User: The target is a CRAL-TRIO domain-containing protein from Mesangiospermae, possibly just one domain: MENSKYNGEVEEKGHRMKNSNEKEQNELGHMRTIVESQDPTSKEVDDKTLRRFLRARDLNVEKASAMFLKYLKWRRTFIPNGSISESEIPNELAQKKVFLQGHDKEGRPVEVVFGAKHFPNKAKGGPEEFKRFVVYVLEKLCSRMPGDQEKFTAIADVQGWGYSNCDIRAYLGQLSILQVIAGLLPRKAWQVVPCSCACYFYDSMEDYFSIH

The starting design is a 72-residue minibinder: MEIVEFQGLTITLEELRYIAVFLKGMRRRGYPPIAKIDNDDGTPIALVYDESTDSVTLQDEEGNVRRVYLDD

How does it sit?

Model: The structures and binding effects here are all computed, and none is measured. The binder's first helix lays Y18, I19 and F22 across a hydrophobic patch including target I168, Y171, L172 and Y200. Its third strand adds A35 and I37, while its R28, R29 and D38 form salt bridges with target D207, D203 and K122. Throughout, residues numbered above 100 are the target's, and the rest are the binder's.

User: Is I11V+V21T+D38G good or bad for binding?

Model: Very bad, by prediction, and no reliable pose emerges. Glycine cannot keep D38's salt bridge to K122, a plausible cause, since V21 only grazes the target and I11 has no steady contact.

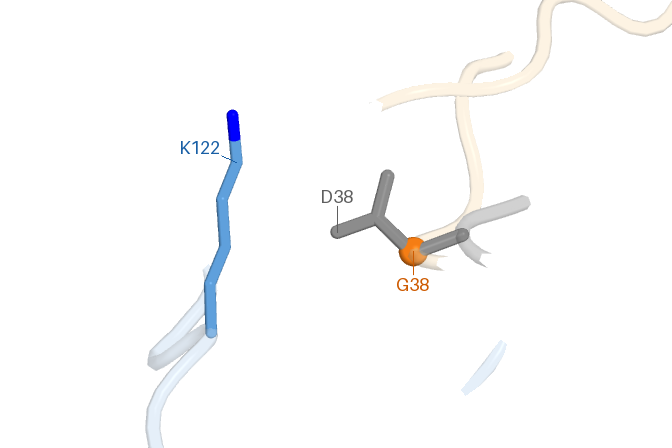
D38G is shown near target K122, with the old side chain gray, the new residue orange and the target's residues blue. Each close-up shows one of several predicted models, with close polar atoms joined by dashes; a bond that most other predictions lack is treated as absent in the text.

User: Does binding survive Y18F+Y31R+P32K intact?

Model: No, predicted binding weakens sharply. F18 keeps tyrosine's packing but lacks the hydroxyl for bonding to Q179. In a binder loop, R31 gives up Y31's packing against Y200, and position 32 stays out of contact. The blame cannot be divided among them.

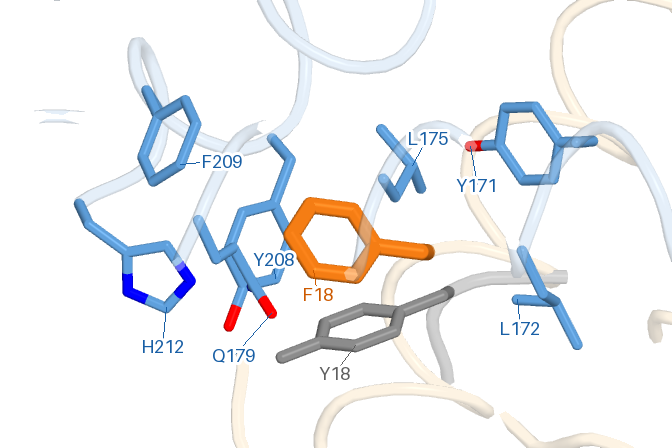
Y18F is shown with target Y171, L172, L175, Q179 and Y208.

User: Does the Y18N+R28E+A35T variant outperform the parent sequence?

Model: No, it is predicted to underperform. Small, polar N18 loses L172 and Y208, and E28 cannot pair with the likewise acidic D207. Either loss could matter. T35 still meets I168, though binder L47 no longer does.

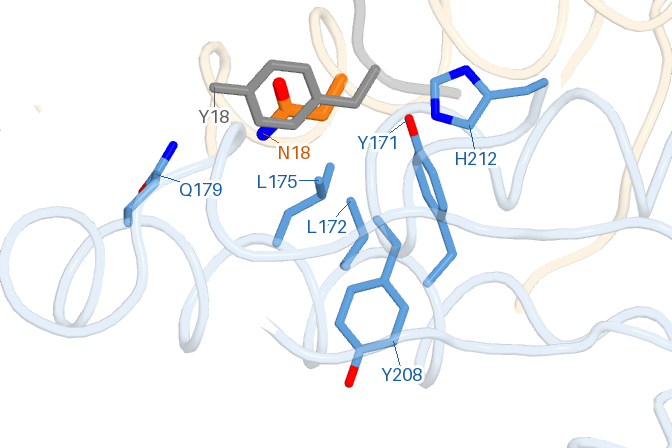
Y18N is shown with target Y171, L172, L175 and Y208.

User: Good or bad for binding: I11R+E15Q?

Model: Very bad in the prediction, with no dependable placement. In the parent sequence, E15 rests against L172 and I11, on the second strand, lacks steady target contact. The contacts do not explain so large a drop.

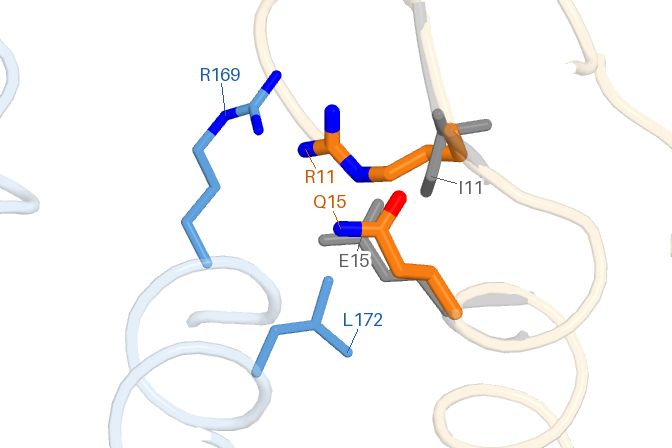
E15Q and I11R are overlaid on the parent pose near target R169 and L172.

User: Does binding survive K36P+D71N intact?

Model: Yes, and it is predicted to improve, so this becomes the parent sequence. On the third strand, K36 brushes I168, and proline brushes Y163 too; loop position 71 makes no steady contact. Elsewhere, binder Y18 gains packing with Y171 but loses L172 and its Q179 hydrogen bond, M26 trades Y200 for C166, and R29 reaches W161. The gain may reflect this resettling.

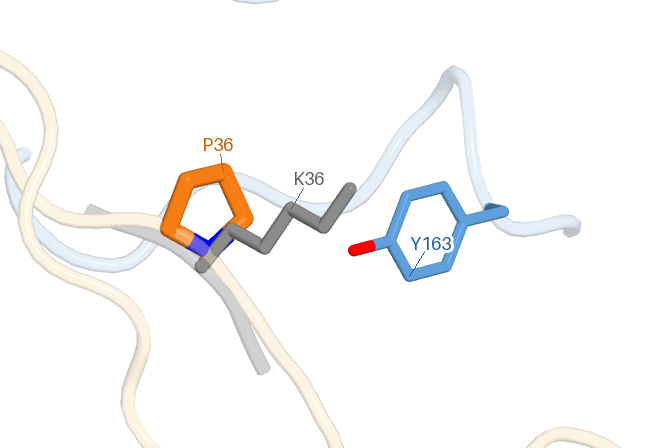
K36P is shown beside target Y163.

User: Does I11N+G25P+P36N outperform the new parent sequence?

Model: No, predicted binding is far worse, and the pose is uncertain. All three original residues touch the target only lightly. Proline at 25 may distort the contact helix, though that mutation is not tested alone.

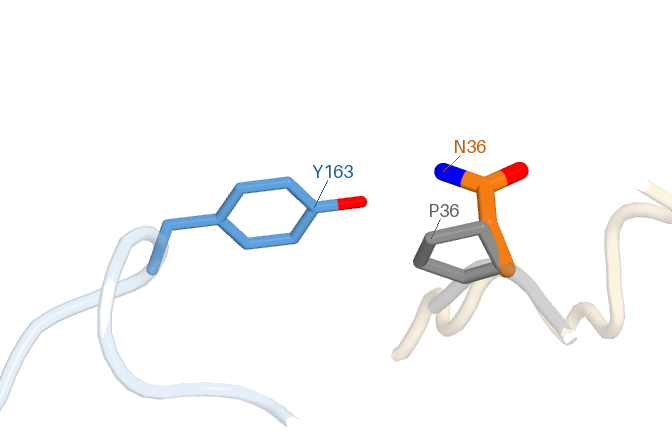
P36N is overlaid on the parent pose beside target Y163.

User: Is F22V+D38S good or bad for binding?

Model: Very bad, as modelled, without a convincing pose. Valine is probably too short to replace F22's ring against C166, I168, Y171 and Y200. Serine also removes the charge of D38, which has a backbone hydrogen bond with R169.

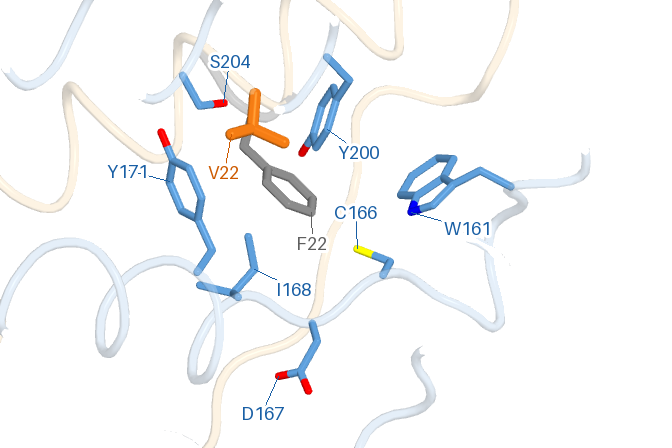
F22V is overlaid on the parent pose among target C166, I168, Y171 and Y200.

User: Does binding survive E14D+I19R+I34A intact?

Model: No, it is expected to weaken greatly, and no clear pose remains. Arginine brings charge to where I19 meets I168 and L172, a likely mismatch. Changing I34, which has a backbone hydrogen bond with Y163, or E14, which skims H212, may contribute.

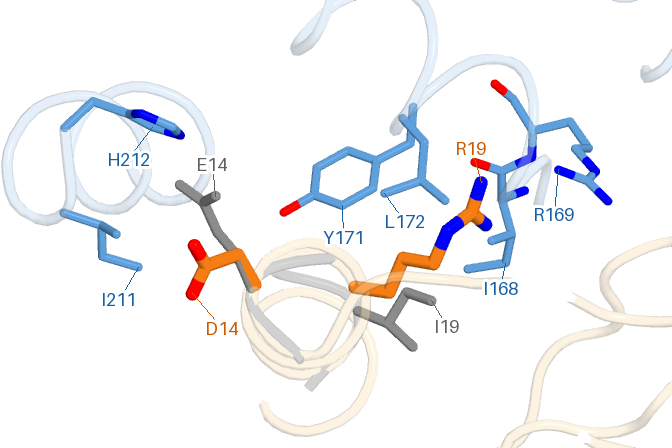
I19R and E14D are overlaid on the parent pose near target I168, L172 and H212.

User: Does V21I+D54N outperform the parent sequence?

Model: Yes, it is predicted to bind better, and both mutations carry forward. The larger I21 lies against D207 as valine does, while position 54, on the fifth strand, stays out of contact. Binder P32 gains packing and a backbone hydrogen bond with Y163, which may outweigh R29 losing W161.

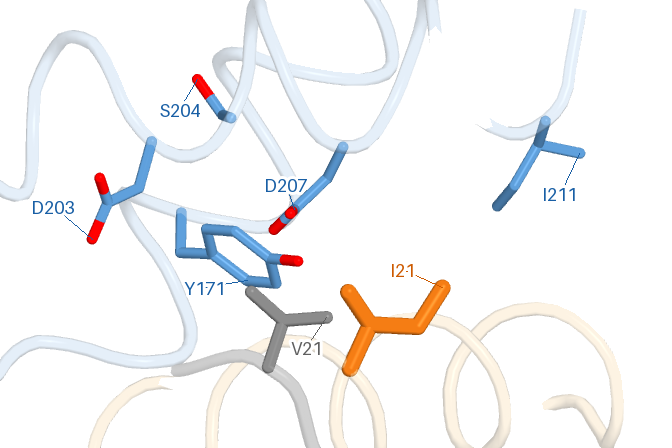
V21I is shown with target Y171, S204, D207 and I211.

User: Good or bad for binding: F22E+I37G?

Model: Very bad: predicted binding falls steeply, with no trustworthy pose. Glutamate puts charge into F22's hydrophobic site, and glycine removes the side chain that I37 sets against I168 and R169. Both probably hurt.

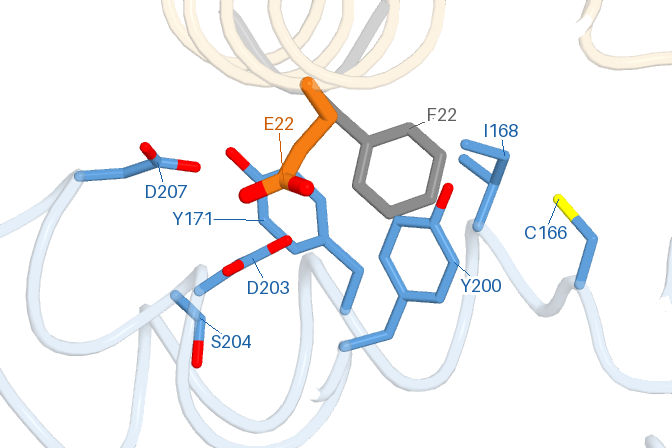
F22E is overlaid on the parent pose among target C166, I168, Y171 and Y200.

User: Does binding survive Y18L+M26L+I34H intact?

Model: Yes, and by prediction it improves, making this the parent sequence. L18 keeps the backbone hydrogen bond with Y171 and the L175 contact, exchanging Y171 packing and an H212 hydrogen bond for L172 and Y208. Leucine plausibly suits that greasy patch. L26 retains W161 and Y200 but leaves Y163, which H34 now leans against in place of I34's backbone bond. Binder P36 also meets Y163 as P32 lets go, and R28 regains its D207 salt bridge. No single mutation can take the credit.

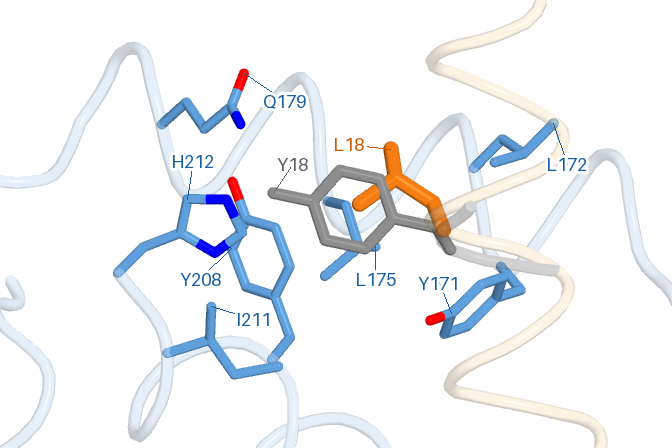
Y18L is shown with target Y171, L172, L175 and Y208.

User: Does E15R+R28K outperform that parent sequence?

Model: No, it underperforms in the prediction. R15 still meets L172 and K28 still pairs with D207. Contacts around Y163 rearrange, but offer no clear explanation.

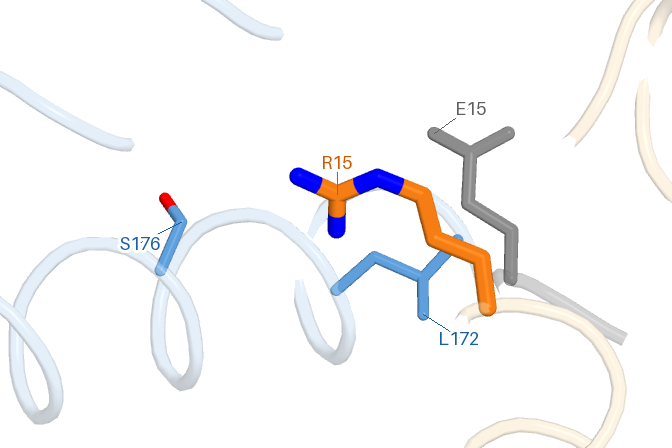
E15R is shown near target L172 and S176.

User: Is D38Y+L47E good or bad for binding?

Model: Very bad, as computed. Y38 lies against P120 and K122 and keeps the R169 backbone bond, but forfeits the salt bridge. E47, on the fourth strand, grazes hydrophobic I168 as leucine does, now carrying a charge. Either could be costly.

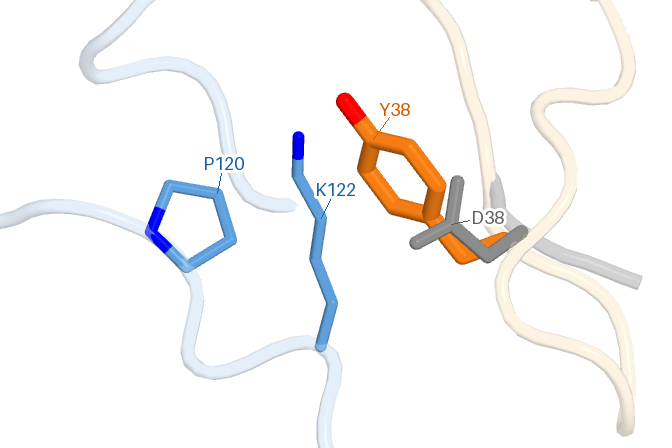
D38Y is shown beside target P120 and K122.

User: Does binding survive I21L+L47M intact?

Model: Yes, predicted binding is about the same, and the parent sequence stays. L21 keeps D207 but loses I211, while M47 settles more fully against I168, perhaps compensating.

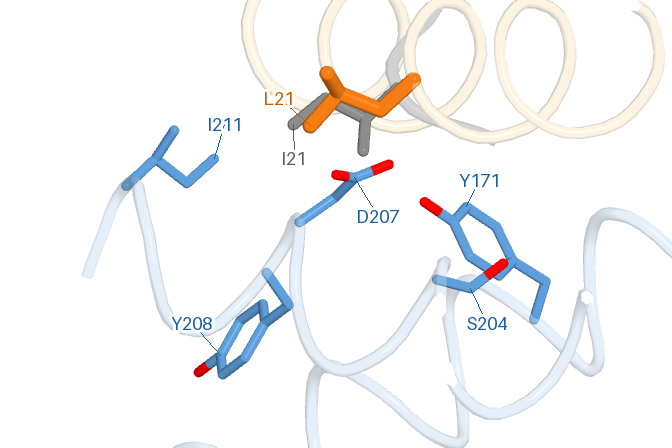
I21L is shown with target D207, Y208 and I211.

User: Does I19L+F22M outperform the parent sequence?

Model: No, it is predicted to fall far short. L19 keeps I168 and L172 and adds Y171, but M22 loses C166, and binder H34 and P36 lose their packing with Y163. Flexible methionine may fill the site less well than a flat ring.

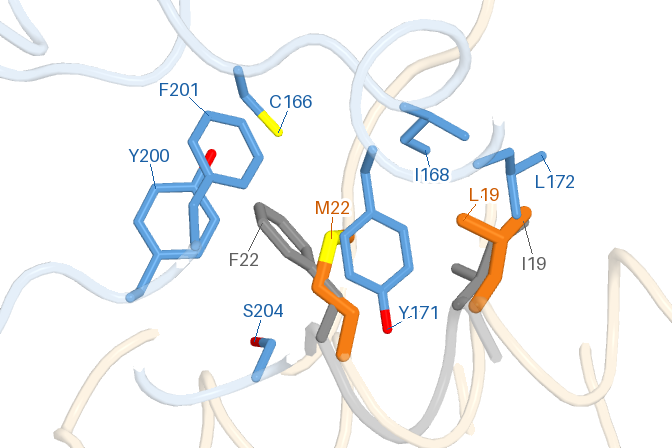
F22M and I19L are shown among target C166, I168, Y171, L172 and Y200.

User: Which design is best overall?

Model: The one carrying Y18L+V21I+M26L+I34H+K36P+D54N+D71N, with a confidently modelled interface and far better predicted binding than the start: MEIVEFQGLTITLEELRLIAIFLKGLRRRGYPPHAPIDNDDGTPIALVYDESTNSVTLQDEEGNVRRVYLND

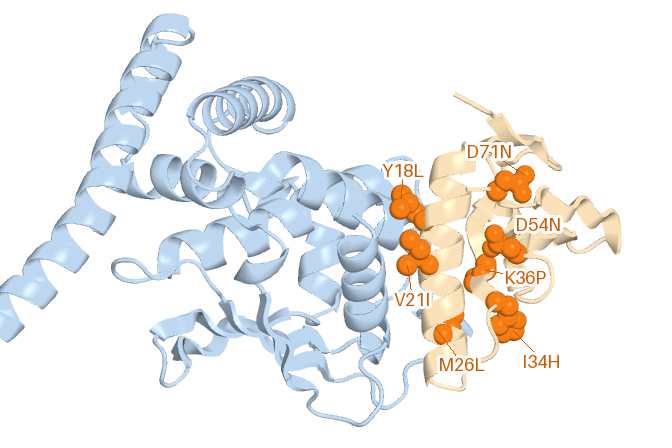
The final complex shows the target in pale blue, the binder in pale orange and the changed side chains as orange spheres.

User: What does this target want from a binder?

Model: The predictions favor a hydrophobic helix face: leucine at 18, isoleucine at 19 and phenylalanine at 22 over target I168, Y171, L172 and L175, supported by aliphatic residues at 21 and 26. Alongside it, binder H34, A35, P36 and I37 cover target Y163, C166, I168 and R169. The predictions also favor complementary charges, with arginines at 28 and 29 facing D207 and D203, and aspartate at 38 facing K122.

Because the mutations come in groups, the cautions are inferences: avoid charge at 19 or 22, losing the ring at 22 or the acid at 38, proline within the contact helix, and replacing I11.